# Designing a minibinder against lumazine-binding protein

The target, lumazine-binding protein from Pseudomonadota: MTSINEFELLYDIVQDYFDGLHYGDVEKLRSIFHADAFLKAPGSRRSLEQWLSAVASRPVPSQQGRSYDFKLLSIEVIKDQAMVKLECPLFEHRYIDFLGLLKEDGCWKIVTKMYTDLKAE

The starting binder, 71 residues long: MKSELILKVSGIFPYEEDGEEKETPAAPELWKYTDEDSEDGPEELVLYVNVAPNQGKIAENLLSFMLYVLQ

Structure prediction before any mutation:
Amino acid sequence: MTSINEFELLYDIVQDYFDGLHYGDVEKLRSIFHADAFLKAPGSRRSLEQWLSAVASRPVPSQQGRSYDFKLLSIEVIKDQAMVKLECPLFEHRYIDFLGLLKEDGCWKIVTKMYTDLKAE
Amino acid sequence: MKSELILKVSGIFPYEEDGEEKETPAAPELWKYTDEDSEDGPEELVLYVNVAPNQGKIAENLLSFMLYVLQ
């Protein structure tokens, strides 16, 4: 049975995710992901730490004057499973992120991220 | 008239029927409608919730959450 409280908890994670991306906040991102999470796109497979290392070494969107234009597109919650779809404009990209989350020991964590870039240029 | 899906939420939600707590799936959608002529036409937000008449608490809770997201 799904309560409205779960949607609010998941939305808090989504906001932390957006902030983590926008401000390059690696520790905030690490806090909302499961340590064993993997990030996948066609032709790309990265562990959480590989991705966080990339986040740490790239320009920070807020410091580059980028707009904070992230959007929550959907949340689906069934028991201890959740799927979240996001639109994440980052630099010259317009990503659609599909986040899978599990609730374990009372805590939601992202266990998988699949993504695609809508912008060919 | 242009339409845009803003937010979709889905899950299995509790409701009360004949004094008993039951569950039903629901998948509400929030849409924005704008006049493509773009003068000073109104923007309208429409919430679609496919629930039975005795499931009004579900609609109330989902609207509250979706308004929270839009703040």
């Amino acid at each position: 049975m799904t309560s409205i409280n779960e949607f609010e908890l998941l939305y808090d994670i989504v906001q932390d995710y957006f902030d983590g991306l926008h401000y390059g906040d690696v520790e905030k991102l690490r806090s909302i992901f499961h340590a064993d999470a993997f990030l996948k796109a066609p032709g790309s497979r990265r562990s959480l730490e590989q991705w966080l290392s990339a986040v740490a070494s790239r320009p920070v969107p807020s410091q580059q004057g980028r707009s904070y234009d992230f959007k929550l597109l959907s949340i689906e919650v069934i028991k201890d499973q959740a799927m979240v779809k996001l639109e994440c404009p980052l630099f010259e990209h317009r990503y659609i992120d599909f986040l899978g989350l599990l609730k374990e020991d009372g805590c939601w964590k992202i266990v998988t991220k699949m993504y695609t870039d809508l912008k060919a240029e | 008239m242009k339409s845009e899906l803003i937010l979709k939420v889905s899950g299995i939600f509790p409701y009360e029927e004949d004094g008993e707590e039951k569950e039903t799936p629901a998948a509400p959608e929030l849409w924005k409608y704008t006049d493509e002529d773009s003068e000073d036409g109104p923007e309208e937000l429409v919430l679609y919730v496919n629930v039975a008449p005795n499931q009004g608490k579900i609609a109330e809770n989902l609207l509250s959450f979706m308004l929270y997201v839009l703040q």

The target site combines a strand, Lys71 to Ile78, with a helical face bearing Ile4, Phe7, Glu8 and Tyr11. The binder's first strand pairs with the target strand, and its helix lies against the helical face. All structures and outcomes here are computed predictions, untested by experiment. Each round mutates the current lead, the best binder so far.

## The helical face and the neighbouring strand

Round 1 tries Pro28Leu/Tyr68Lys. Binder Pro28, in the second strand, has no steady target contact, while Tyr68, in the helix, rests against target Tyr11. By the model, the variant is far less likely to bind. It cannot be placed with confidence, perhaps because lysine lacks the broad ring that suits an aromatic neighbour.

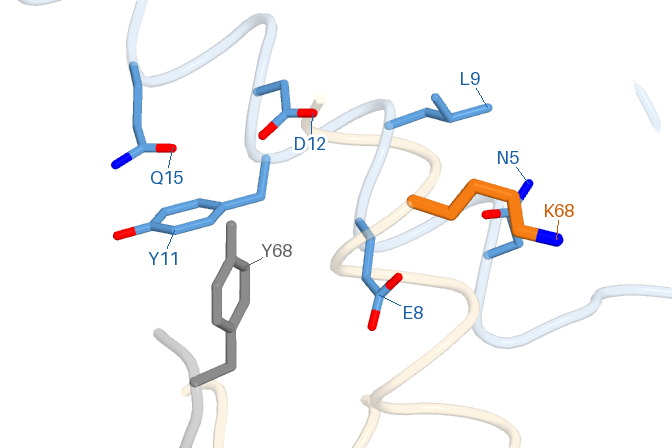
Tyr68Lys overlaid on the earlier pose, with the old side chain gray, the new one orange and target residues, including Glu8, Tyr11 and Asp12, blue. The close-ups each come from a single predicted structure, whose polar contacts are dashed; the description keeps to bonds found in a majority of the models.

In round 2, Val9Ile/Ala59Phe enlarges a strand residue touching target Phe7 and a helix residue with no steady partner. The predicted chance of binding hardly moves, so the starting design stays. Binder Ile9 still meets target Phe7 and binder Phe59 finds no contact, suggesting that the added bulk is merely tolerated.

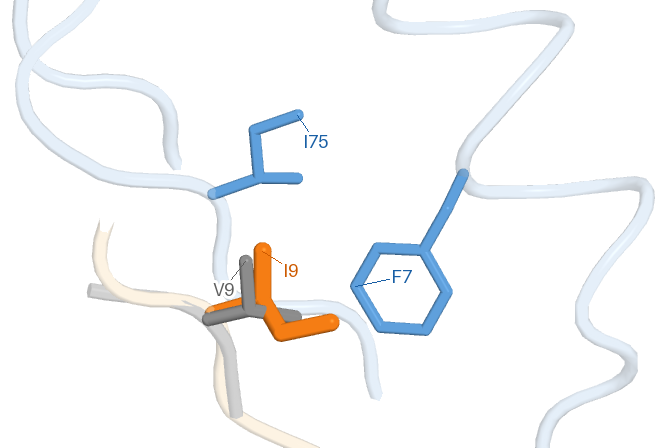
Val9Ile beside target Phe7 and Ile75.

Round 3, Gly56Arg/Tyr68Lys, changes a helix glycine without steady contacts and again removes the ring beside target Tyr11. Binding becomes far less likely in the model, and no reliable pose emerges. Tyr68Lys, shared with round 1, is the natural suspect, although it is never tested alone.

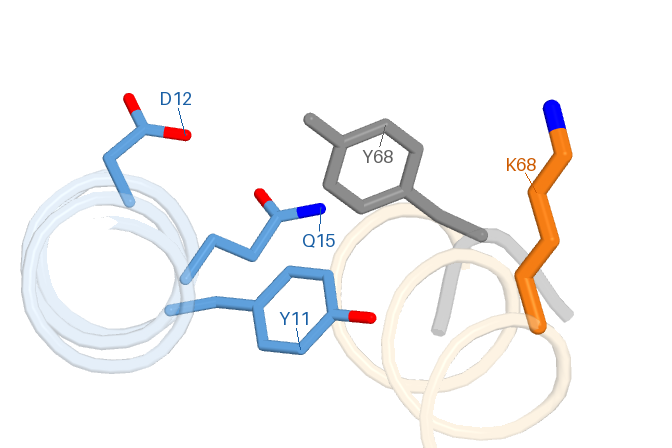
Tyr68Lys overlaid on the earlier pose, near target Tyr11, Asp12 and Gln15.

Round 4 makes Glu4Leu/Lys8Met in the first strand. Binder Glu4 has no steady partner here, while the backbone of Lys8 hydrogen-bonds to target Leu73 and Ile75. The model finds this variant far less likely to bind and gives it no dependable position. Methionine can form the same backbone bonds, so those contacts do not explain the loss.

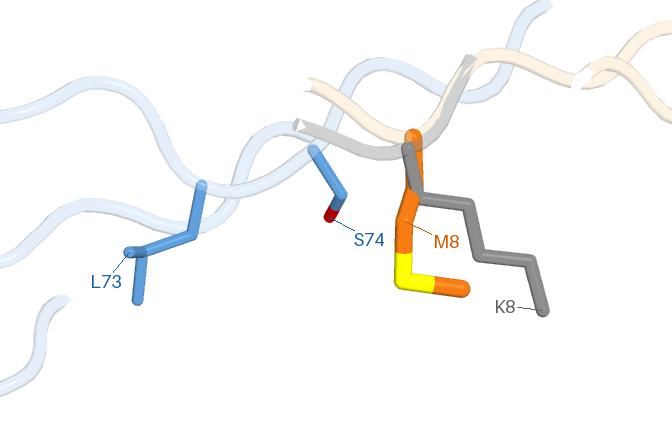
Lys8Met beside target Leu73 and Ser74.

Round 5 tests Val9Ile/Asn61Ser. Binder Val9 touches target Phe7, and Asn61, in the binder helix, grazes target Ile4. The variant is predicted to be about as likely to bind as the current lead and is not kept. The isoleucine preserves its contact and the serine settles against target Ile4, with no evident net benefit.

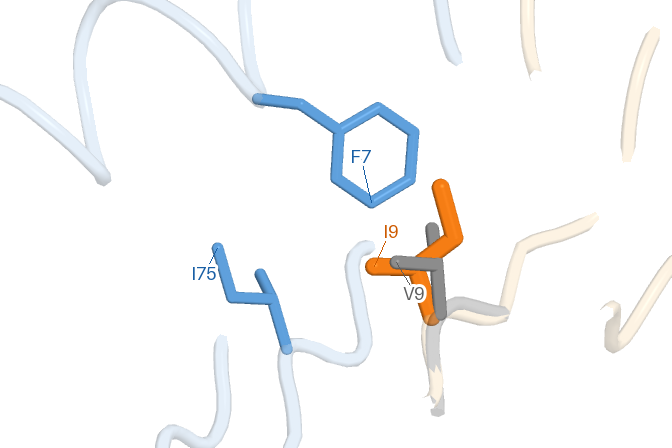
Val9Ile with target Phe7 and Ile75.

## The periphery and the centre of the interface

Round 6 introduces Ala27Ser/Lys57Glu, in the second strand and the helix, where neither residue steadily touches the target. By the model, this design is far more likely to bind, and it becomes the current lead. The new residues make no steady contact either. Elsewhere, binder Lys8, Val9 and Phe13 gain contacts with target Ser74, Ile75 and Thr2 respectively, while binder Phe65 loses target Ile75. The effect may be indirect, through fold or charge, and cannot be assigned to either mutation.

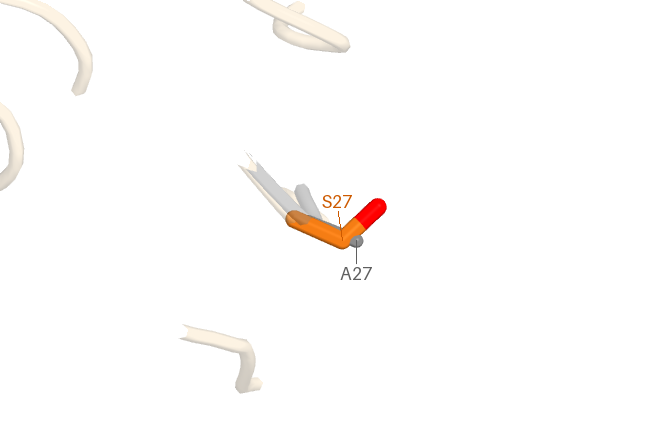
Ala27Ser, with no target residue near enough to draw.

In round 7, Gly11Tyr/Phe65Tyr alters a strand glycine that brushes target Val77 and a helix ring lying among target Ile4, Phe7, Glu8 and Tyr11. The computed likelihood of binding falls steeply, and the pose becomes uncertain. Burying a hydroxyl at position 65 could be costly, as could crowding the strand at position 11.

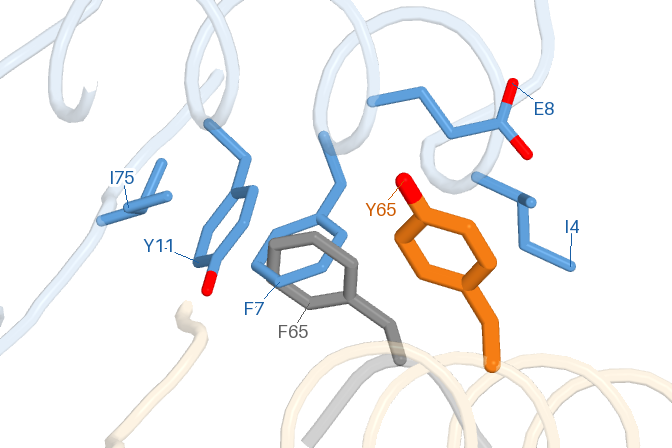
Phe65Tyr among target Ile4, Phe7, Glu8, Tyr11 and Ile75.

Round 8 tries Lys8Thr/Leu62Asn. Binder Lys8 now touches target Ser74 besides making its backbone bonds, and binder Leu62 lightly meets target Ile4 and Phe7. The variant is less likely to bind, by the model. Threonine keeps the backbone bonds but loses Ser74, and asparagine only grazes Ile4. Other contacts shift both ways, but poorer packing at the mutated sites may account for the decline.

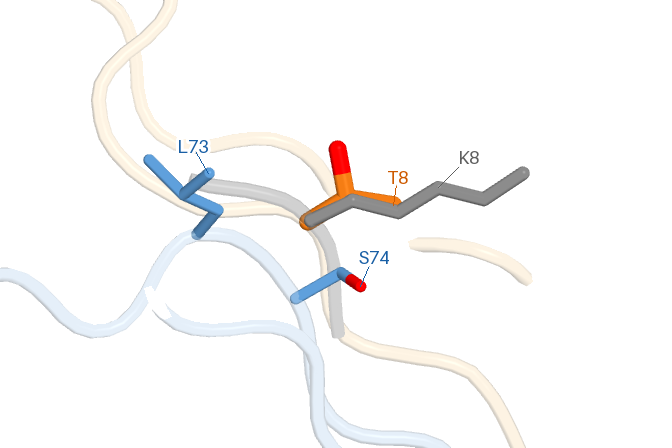
Lys8Thr beside target Leu73 and Ser74.

Round 9 makes Leu7Phe/Ser10Asp. Binder Leu7 lies against target Leu72, and binder Ser10 pairs its backbone with target Ile75 and Val77. The model rates binding far less likely and settles on no clear arrangement. The aspartate may be repelled by target Glu76, or the larger ring may fit poorly.

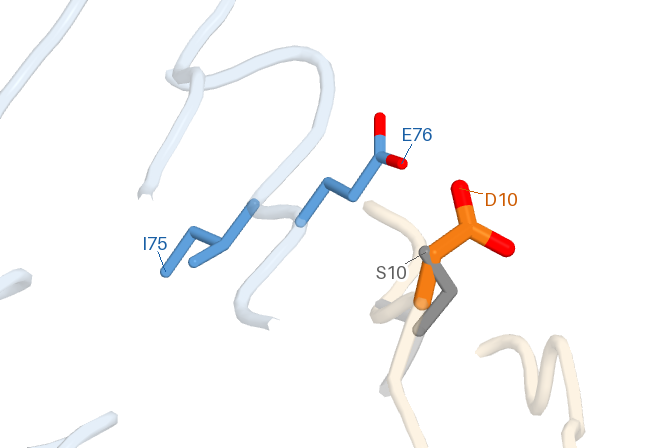
Ser10Asp near target Ile75 and Glu76.

Round 10, Glu23Lys/Phe65Arg, replaces a second-strand residue touching target Met1 and the ring at the centre of the helical face. The result is far less likely to bind in the prediction, with no trustworthy pose. A charged arginine plausibly suits this largely nonpolar patch badly, though the charge reversal at position 23 may contribute.

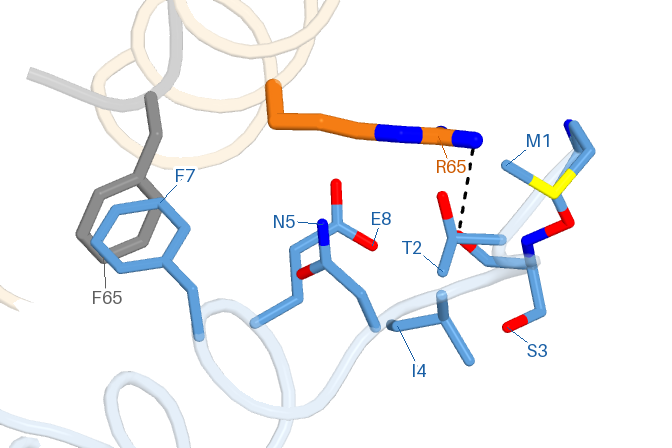
Phe65Arg near target residues including Ile4, Phe7 and Glu8.

Round 11 combines Pro28Leu/Asn61Ser. The proline has no steady partner, while the asparagine now rests on target Ile4. The model judges this design more likely to bind, and both mutations join the current lead. Serine keeps the Ile4 contact and leucine makes none. Binder Val9 loses target Phe7, and binder Ile12 loses its backbone pairing with target Thr2, so the contacts do not explain the gain. Replacing proline might favor a more regular second strand.

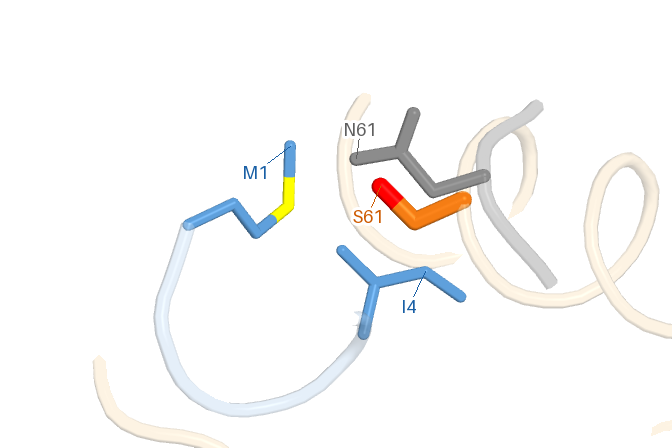
Asn61Ser beside target Met1 and Ile4.

## The end of the helix and the start of the strand

Round 12 shortens two side chains with Glu4Asp/Val69Ala. In the current lead, binder Glu4 forms a salt bridge with target Lys71, and binder Val69 touches target Tyr11 and Leu72. Binding is predicted to be far less likely. No pose is reliable, possibly because the shorter residues struggle to reach those partners.

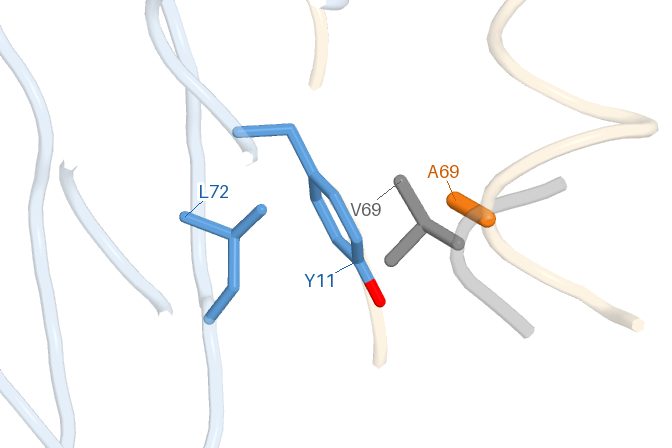
Val69Ala beside target Tyr11 and Leu72.

Round 13 tests Phe65Glu/Val69Ala. Binder Phe65 now contacts target Ile75 as well as the helical face, and binder Val69 spans target Tyr11 and Leu72. By the model, the variant is far less likely to bind. The glutamate gains a backbone hydrogen bond to Tyr11 but loses packing against Tyr11 and Ile75, and sits near the like charge of target Glu8. The alanine loses Leu72. Repulsion and lost packing probably both matter.

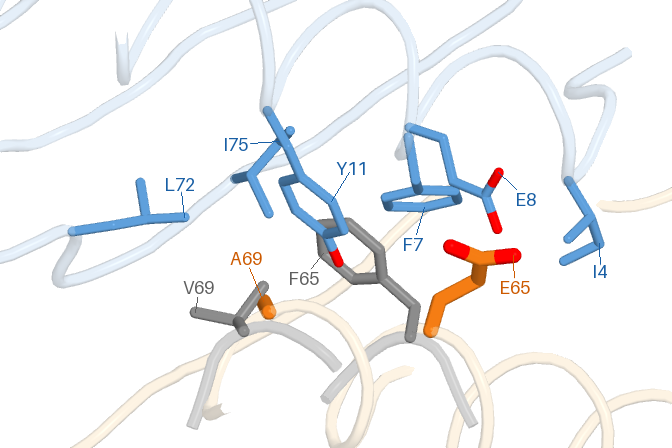
Phe65Glu/Val69Ala among target Ile4, Phe7, Glu8, Tyr11, Leu72 and Ile75.

In round 14, Glu39Asp/Phe65Glu changes the same central ring along with a loop residue lacking steady contacts. The modelled chance of binding drops sharply. Binder Glu65 again lies near target Glu8 without packing against Tyr11 or Ile75. Since the loop change is conservative and adds no contact, Phe65Glu is the likelier cause.

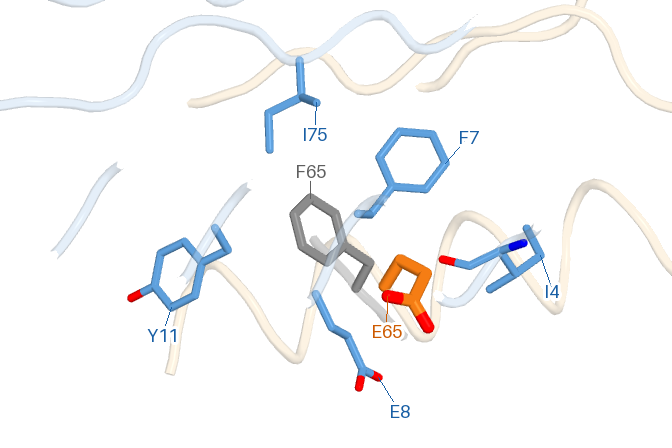
Phe65Glu with target Ile4, Phe7, Glu8, Tyr11 and Ile75.

Round 15, Glu4Asn/Lys8Met, replaces the salt-bridge partner of target Lys71 and the paired strand residue touching target Ser74. The model makes this variant far less likely to bind and cannot place it firmly. Losing the salt bridge may hurt, but round 4 fares similarly with no bridge to lose, which casts suspicion on Lys8Met too.

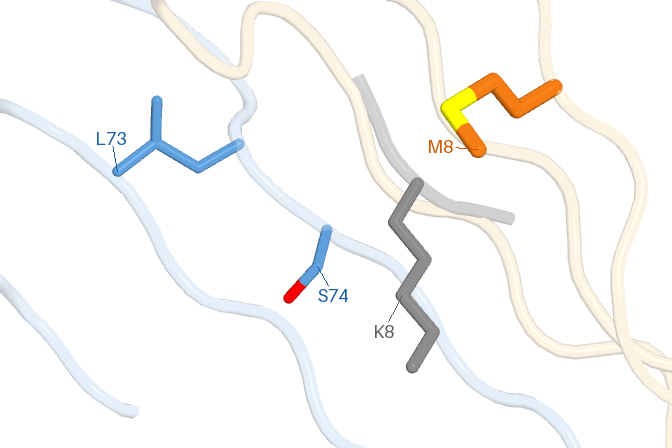
Lys8Met overlaid on the earlier pose, beside target Leu73 and Ser74.

## Along the paired strand and the helix

Round 16 makes Leu5Ile/Phe65Asn. The leucine skims target Leu73, while the phenylalanine covers the helical face and target Ile75. The prediction is a design far less likely to bind. Isoleucine keeps its light contact, but asparagine packs only against target Phe7. Even an uncharged replacement fares poorly, which suggests that this position needs a large nonpolar surface.

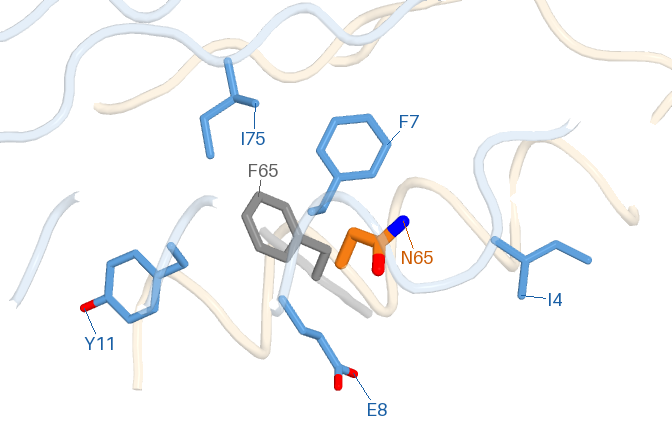
Phe65Asn among target Ile4, Phe7, Glu8, Tyr11 and Ile75.

Round 17 tries Lys8Val/Tyr68Asn, changing residues that meet target Leu73 to Ile75 and target Tyr11, respectively. Binding is far less likely by the model, which offers no convincing pose. Valine generally suits strands, so lost side-chain packing at either position seems a better explanation than poor strand formation.

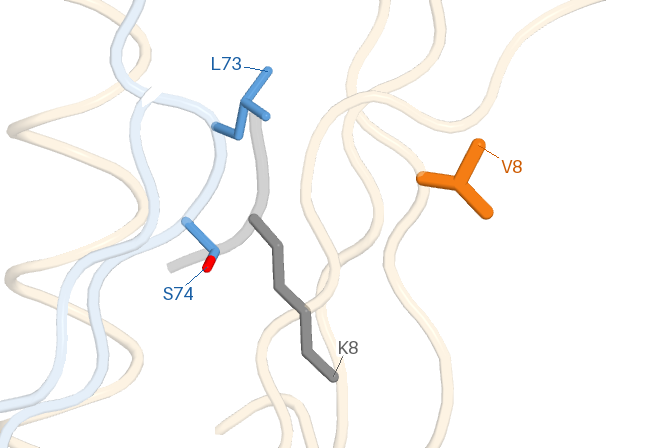
Lys8Val overlaid on the earlier pose, beside target Leu73 and Ser74.

Round 18 introduces Phe13Val/Ser61Phe, at residues touching target Phe7 and Ile4 respectively. The model finds the variant about equally likely to bind, and the current lead stays. Binder Val13 has no steady contact, while binder Phe61 reaches target Asn5 and Phe7. One ring may be compensating for the other.

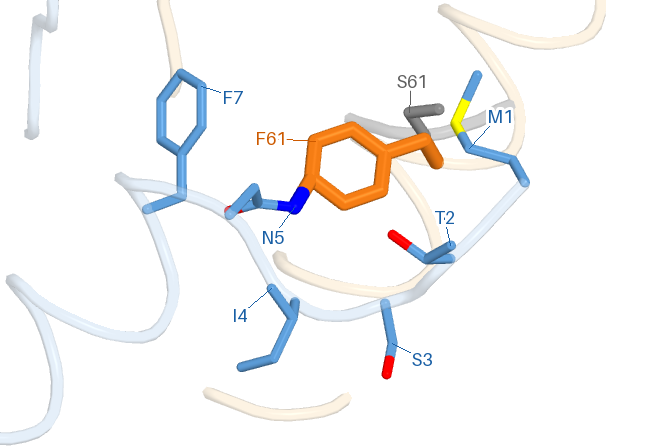
Ser61Phe near target residues including Ile4, Asn5 and Phe7.

## The whole interface

The best design comes from round 11 and carries Ala27Ser/Pro28Leu/Lys57Glu/Asn61Ser. By the model, it is far more likely to bind than the start, and its interface is predicted with confidence.

Its sequence: MKSELILKVSGIFPYEEDGEEKETPASLELWKYTDEDSEDGPEELVLYVNVAPNQGEIAESLLSFMLYVLQ

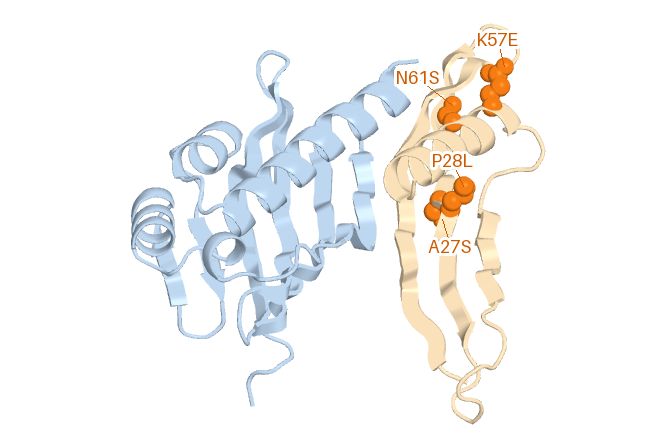
The final complex, with the target pale blue, the binder pale orange and side chains that differ from the start as orange spheres.

The predictions favor a binder strand whose backbone at positions 8 and 10 pairs with target Leu73, Ile75 and Val77. Along it, they favor retaining binder Lys8 and Ser10, a glutamate at position 4 for target Lys71, and nonpolar residues at 7, 9, 12 and 13 for target Leu72, Ile75, Ile78 and Phe7 respectively. In the binder helix, they favor phenylalanine at 65, supported by leucine at 62 against target Phe7, tyrosine at 68 against target Tyr11, and valine at 69 between target Tyr11 and Leu72.

Because the mutations come in pairs, these individual preferences remain inferences. The predictions argue most consistently against charged or small polar residues at binder positions 65 and 68 and against replacing Lys8. They favor preserving this core and varying the positions around it.